Target, an OST-HTH/LOTUS domain-containing protein from Acetobacterium: MIRNITSEKNGSSQKDIQLKKELIQSFQLIVSENADPSGWANLGLVGSQIAQKHPTFKSKNYGYAKLRSLLEALNLFDIEVRKTANSKNPEALIRNKPQLKVKNAGL

Starting design, a 77-residue minibinder: SEEIIRFGKELTELLKRAKELGNEEIEELIYYLFSIFSEYVLDDDEEYLKKLFKDSKSFSKYLKEKIEEIKKLLENQ

The site spans a helical stretch of the target (Gly44 to Gln52), a lysine-rich region (Lys58 to Leu67) and a polar loop (Thr84 to Asn89). The binder meets it with its first two helices and the loop that follows them. All structures here are computed, and each effect comes from a model's assessment of the interface rather than a measurement.

## Mutant 1: D44E

Q: Does D44E improve the modelled fit to the target?

A: No, predicted binding is about the same. Asp44, in the binder's loop, forms a salt bridge with target Lys60. The longer glutamate also reaches Lys58, but the added charge pairing brings no evident gain. The starting design stays.

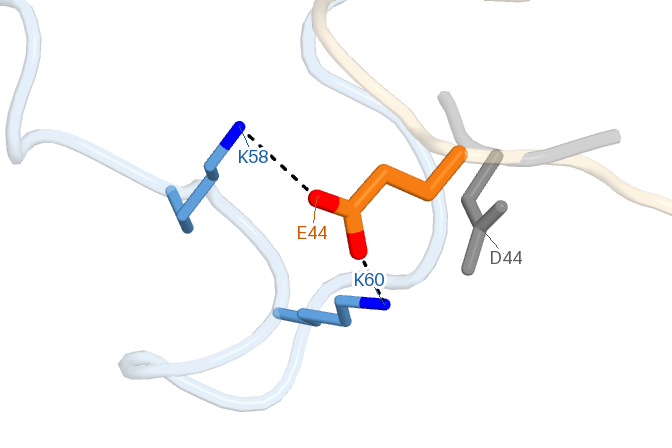
D44E near target Lys58 and Lys60, with the old side chain gray, the new one orange and target residues blue. Here and below, any dashes link polar atoms that lie close in one sampled model; only those that persist from model to model count as bonds in the text.

## Mutant 2: E28Q/D43A

Q: Does predicted binding rise after E28Q/D43A?

A: No, it stays flat. Glu28, on binder helix 2, touches target Asn86 and Ser87 and hydrogen-bonds to the Lys88 backbone, while glutamine finds no lasting partner. In the binder's loop, Ala43 still meets target Lys66 but lacks aspartate's hydrogen bond to the Leu67 backbone. Both acids seem dispensable at this stage, and neither substitution is kept.

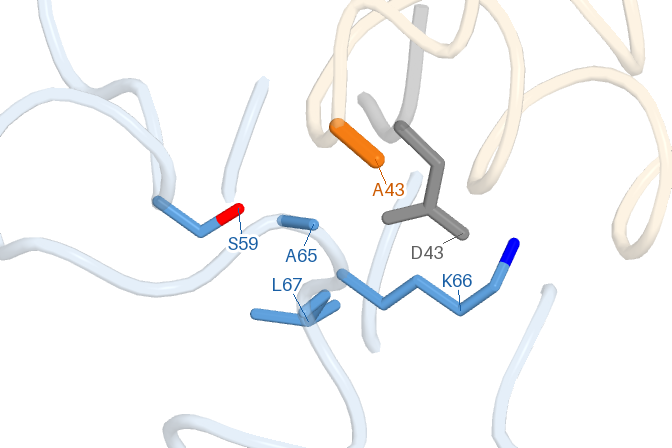
D43A beside target Ala65, Lys66 and Leu67.

## Mutant 3: L42A

Q: Does L42A reduce the binder's expected affinity?

A: No, predicted affinity seems steady. Leu42, at the end of binder helix 2, rests against target Gly47, Ala51 and Leu67, and alanine reaches only Leu67. Salt bridges from binder Glu39 and Asp45 to target Lys66 also disappear. Surprisingly, these losses cost little. Leucine stays.

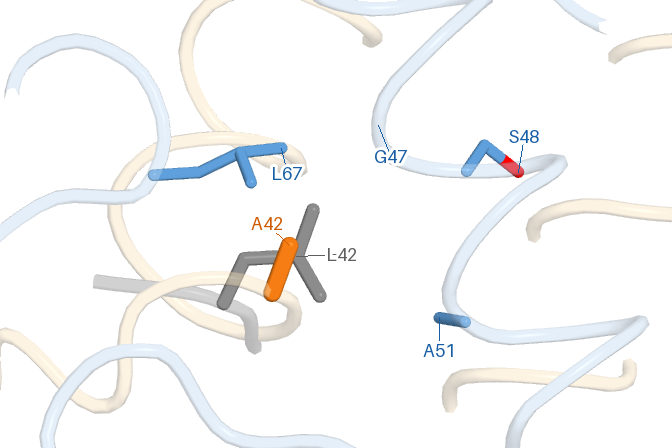
L42A among target Gly47, Ser48, Ala51 and Leu67.

## Mutant 4: Y31F

Q: Should we worry that Y31F might harm modelled binding?

A: No, it seems to leave predicted binding alone. Tyr31, on binder helix 2, lies against target Asn42. Phenylalanine preserves that contact and also meets Glu91, suggesting that the tyrosine hydroxyl adds little. With no gain, tyrosine remains.

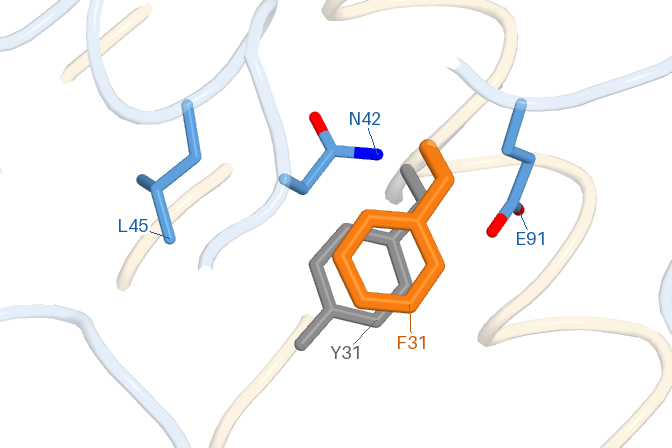
Y31F near target Asn42, Leu45 and Glu91.

## Mutant 5: I5L

Q: Does I5L improve modelled complementarity?

A: No, predicted binding is essentially unchanged. Ile5, on binder helix 1, leans on target Gln52, whereas leucine only grazes Ala51. The side chains are equal in size and similarly nonpolar, which may explain the tolerance. The starting design still stands.

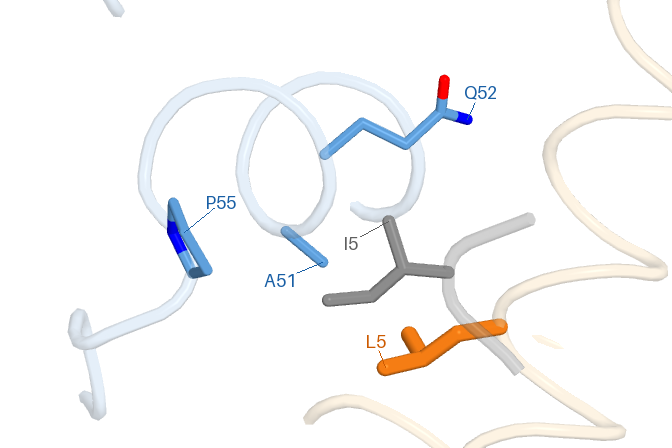
I5L near target Ala51, Gln52 and Pro55.

## Mutant 6: L49G

Q: Does predicted binding rise after L49G?

A: Yes, it rises sharply. Neither leucine nor glycine at this binder loop position has steady contact with the target. Elsewhere, binder Ser38 now meets target Gly47, and binder Leu42 gains target Ile50 and Phe57, while the salt bridges from binder Glu39 and Asp45 to target Lys66 are lost. Glycine's flexibility plausibly lets helix 2 seat more snugly. This becomes the best design so far.

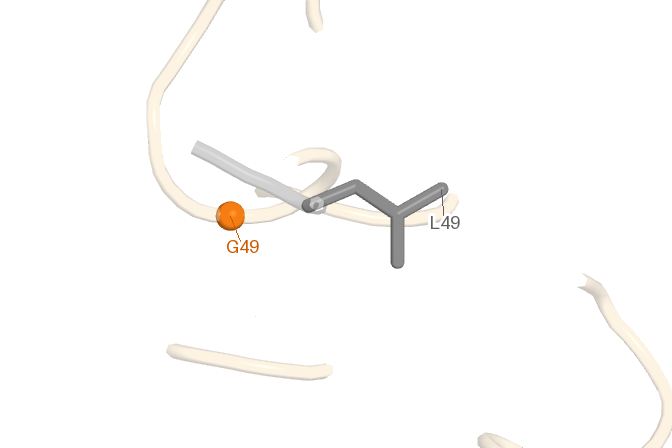
L49G, with the old binder laid onto the new pose and no target residue close enough to draw.

## Mutant 7: Y31L/E47G

Q: Does Y31L/E47G reduce expected affinity?

A: Yes, predicted affinity decreases. Binder Leu31 still touches target Asn42, though without a flat ring. In the best design so far, Glu47 of the binder's loop lies against target Ala65 and forms a salt bridge with Lys66, and glycine does neither. Either substitution could be responsible, and both are dropped.

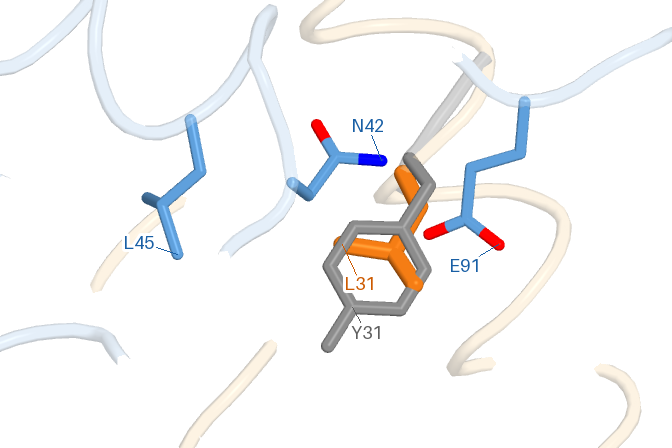
Y31L near target Asn42, Leu45 and Glu91.

## Mutant 8: V41A/E47H

Q: Is V41A/E47H a worry for modelled binding?

A: Yes, binding is predicted to worsen greatly. Val41, on binder helix 2, touches target Ala51 and hydrogen-bonds through its backbone to Lys58. Neither Ala41 nor His47 holds a steady target contact. The binder shifts, gaining a hydrogen bond from its Ser35 to target Asn42, but its Ser38 leaves target Gly47 and its Leu42 leaves Ile50 and Ala51. Valine may brace this region, though it is not tested alone. The pair is discarded.

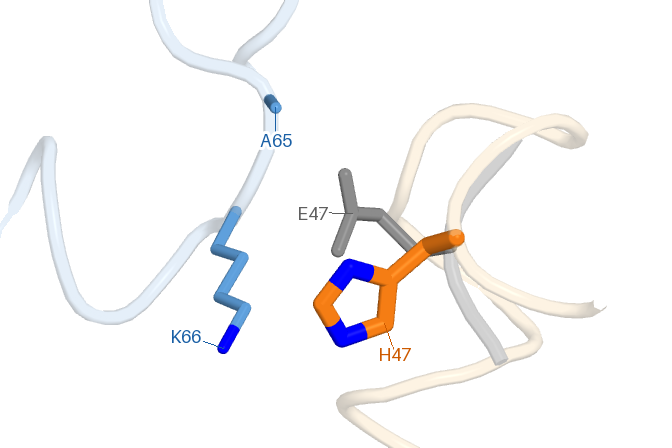
E47H near target Ala65 and Lys66.

## Mutant 9: T12E/E47S

Q: Does T12E/E47S improve the modelled fit?

A: Yes, predicted binding improves. Thr12, on binder helix 1, hydrogen-bonds to target Gln49. Glutamate keeps that bond, reaches Gln52 with another and lies against Leu45, so its length and polar tip appear to suit these glutamines. Binder Ser47 gives up the contacts with target Ala65 and Lys66, which suggests that their loss alone does not explain mutants 7 and 8. The pair carries forward, with the credit undivided.

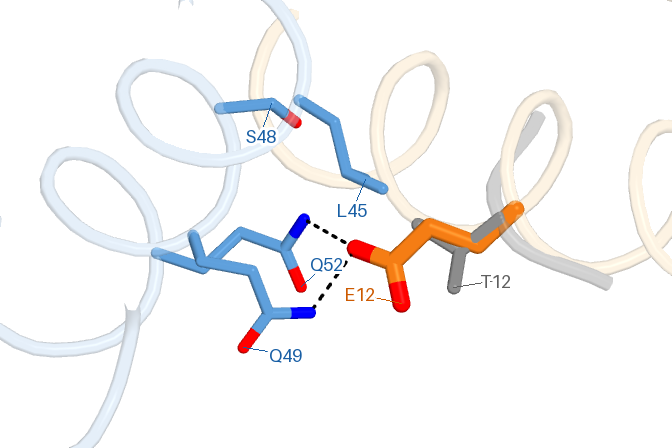
T12E among target Leu45, Ser48, Gln49 and Gln52.

## Mutant 10: I5L/L63M

Q: Does predicted binding rise after I5L/L63M?

A: Yes, it rises. Like isoleucine in the best design so far, binder Leu5 touches target Ala51 and Gln52, and it adds a hydrogen bond from its backbone to Gln52. Position 63, on binder helix 3, has no steady target contact before or after. Binder Glu28 gains a hydrogen bond to the target's Ala85 backbone, while binder Glu12 loses its bond to Gln52. Since I5L alone was neutral earlier, the gain may involve Met63 or the intervening substitutions. Both are kept.

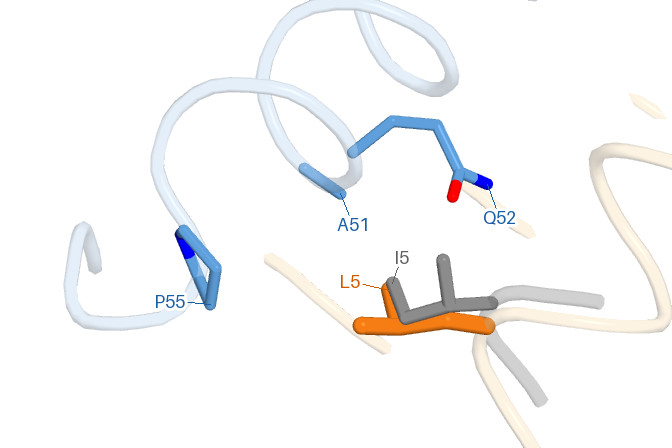
I5L beside target Ala51, Gln52 and Pro55.

## Mutant 11: E12G/Y31I

Q: Does E12G/Y31I reduce expected affinity?

A: Yes, predicted affinity drops steeply. Binder Glu12 by now only brushes target Leu45, Ser48, Gln49 and Gln52, while binder Tyr31 rests on target Asn42. The mutant cannot be placed reliably, so its contacts are unknown. Glycine and the beta-branched isoleucine both suit helices less well than some other residues, and the ring is gone too, so several causes are possible. Neither is adopted.

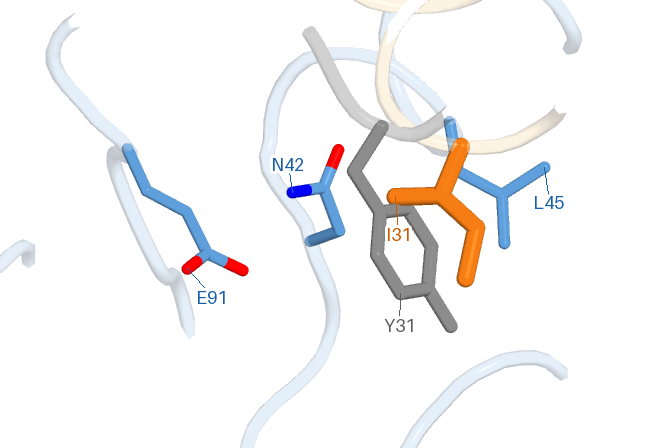
Y31I near target Asn42, Leu45 and Glu91.

## Mutant 12: E12H/L42N

Q: Should we worry about modelled binding with E12H/L42N?

A: No, it is predicted to stay about level. Binder His12 meets target Leu45 and hydrogen-bonds to Gln49. Binder Asn42 trades leucine's packing against target Gly47, Ile50, Ala51 and Phe57 for a hydrogen bond to the Gly47 backbone and contact with Leu67. Its backbone bonds to target Ser59 survive, and may matter more than the side chain. The best design so far is unchanged.

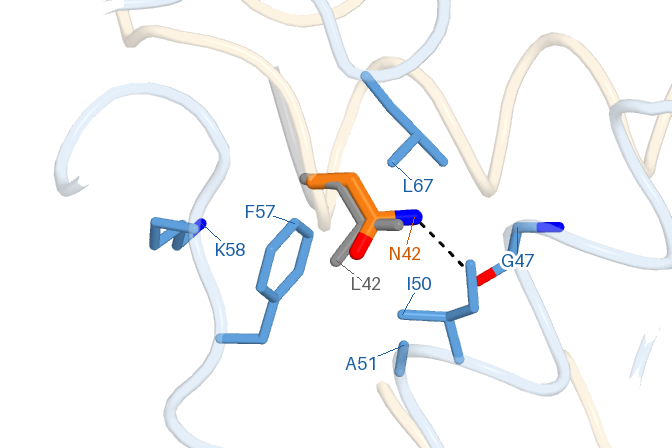
L42N among target Gly47, Ile50, Ala51, Phe57 and Leu67.

## Mutant 13: E25N/Y31L

Q: Does E25N/Y31L improve modelled complementarity?

A: No, predicted binding worsens. Glu25, on binder helix 2, touches target Asn86, but the shorter asparagine does not stay in contact, and binder Glu28 loses its bond to the target's Ala85 backbone. Binder Leu31 again meets target Asn42. Its recurrence in a weaker prediction hints that the ring matters, although the loosened hold on the target's loop could also contribute. Both are dropped.

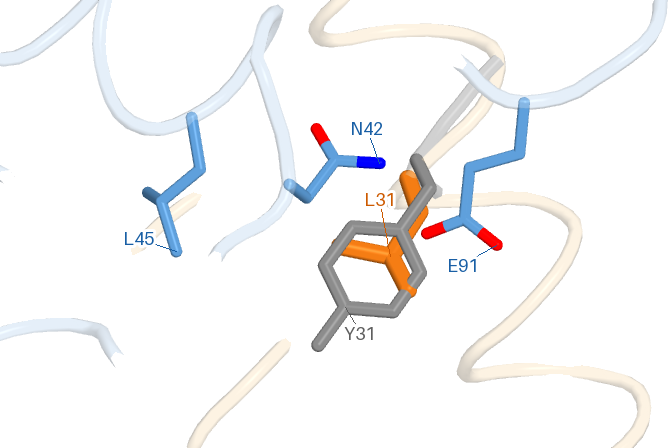
Y31L beside target Asn42, Leu45 and Glu91.

## Mutant 14: Y32T/L42P

Q: Does predicted binding rise after Y32T/L42P?

A: No, it falls a long way. Tyr32, on binder helix 2, lies against target Asn89, while threonine merely skims Ser87. Binder Pro42 loses leucine's packing and its backbone bonds to target Ser59. Proline lacks an amide hydrogen and distorts helices, which could explain why alanine and asparagine fared better, though Y32T may share the blame. The binder moves, engaging the target more through Glu12 but losing contacts at its Leu5, Glu25 and Glu28. Neither substitution is kept.

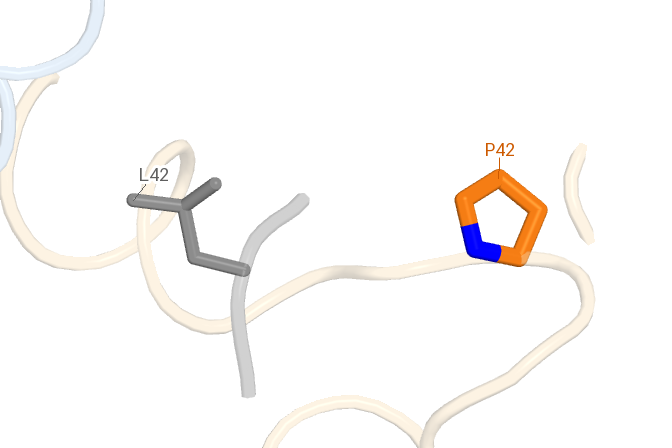
L42P, with the old binder laid onto the new pose and no target residue near enough to show.

## Mutant 15: E12R/F37M

Q: Does E12R/F37M reduce expected affinity?

A: Yes, predicted affinity decreases greatly. Binder Arg12 lies along target Leu45, Gln49 and Gln52 and hydrogen-bonds to Ser48 and Gln52. Phe37, on binder helix 2, presses against target Ser48, which methionine hardly reaches. The pose changes, and binder Leu5 loses its bond to target Gln52, Lys9 leaves that same glutamine, and Glu25 leaves target Asn86. Arginine's bulk or the missing ring may unseat the helices. The pair is discarded.

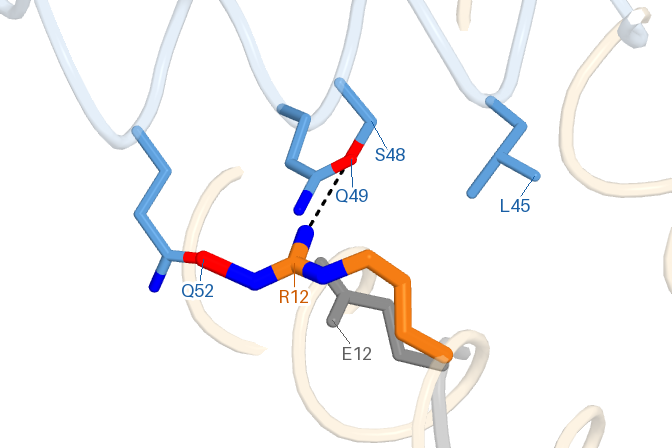
E12R among target Leu45, Ser48, Gln49 and Gln52.

## Mutant 16: K9N/Y31R

Q: Is K9N/Y31R a worry for modelled binding?

A: Yes, binding is predicted to worsen. Lys9, on binder helix 1, rests along target Gln52, which the shorter asparagine only brushes. Binder Leu5 loses its bond to that glutamine as binder Glu12 regains one. Binder Arg31 keeps contact with target Asn42 and adds a salt bridge to Glu91, apparently too little to offset the missing ring or the shorter side chain at 9. Neither is adopted.

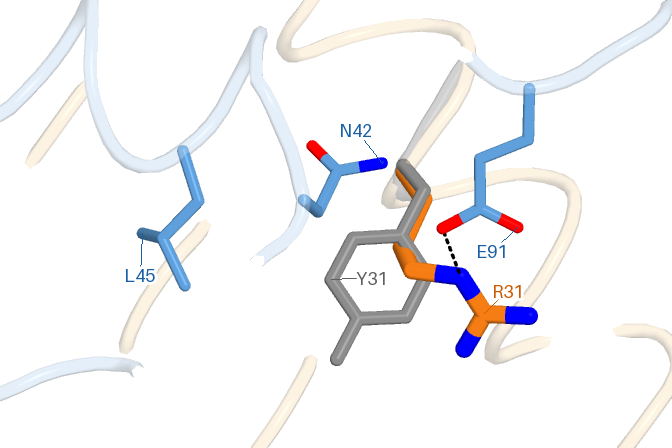
Y31R near target Asn42, Leu45 and Glu91.

## What this target wants

The overall best is mutant 10, which carries I5L/T12E/E47S/L49G/L63M and is predicted to bind far better than the start, with a confidently modelled interface.

Final design: SEEILRFGKELEELLKRAKELGNEEIEELIYYLFSIFSEYVLDDDESYGKKLFKDSKSFSKYMKEKIEEIKKLLENQ

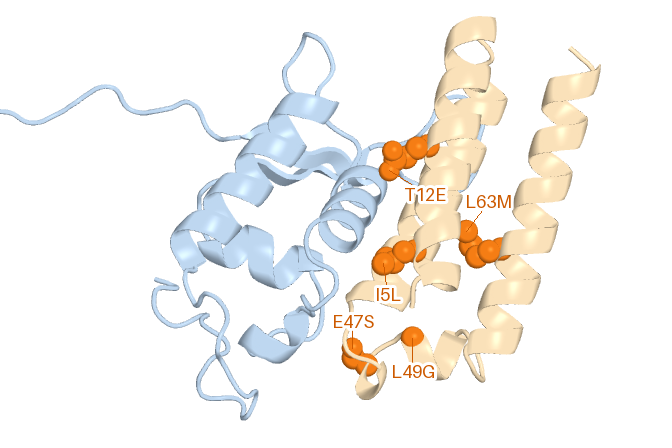
The final complex, with the target pale blue, the binder pale orange and side chains that differ from the start as orange spheres.

The predictions favor a binder whose helix 2 sits closely against the target's helical stretch. Binder Phe34 and Phe37 cover the area around target Ser48, the small Ser38 faces Gly44 and Gly47, and Val41 and Leu42 offer their backbones to target Lys58 and Ser59. Glycine at binder position 49, away from the contacts, gives the only large gain traced to a single substitution.

On helix 1, the favored design has nonpolar Leu5 and long Lys9 against target Gln52, with a polar residue such as glutamate or histidine at 12. An aromatic ring at binder position 31 appears to suit target Asn42, while binder Glu25, Glu28 and Tyr32 hold the target's polar loop. Binder Asp43 and Asp44 meet target Ala65 to Leu67, but salt bridges to the nearby lysines seem optional.

The predictions argue against proline at 42, non-aromatic residues at 31, glycine or arginine at 12, and replacing Val41 or Phe37 with smaller side chains. Each of these warnings comes from paired substitutions, so the blame remains an inference.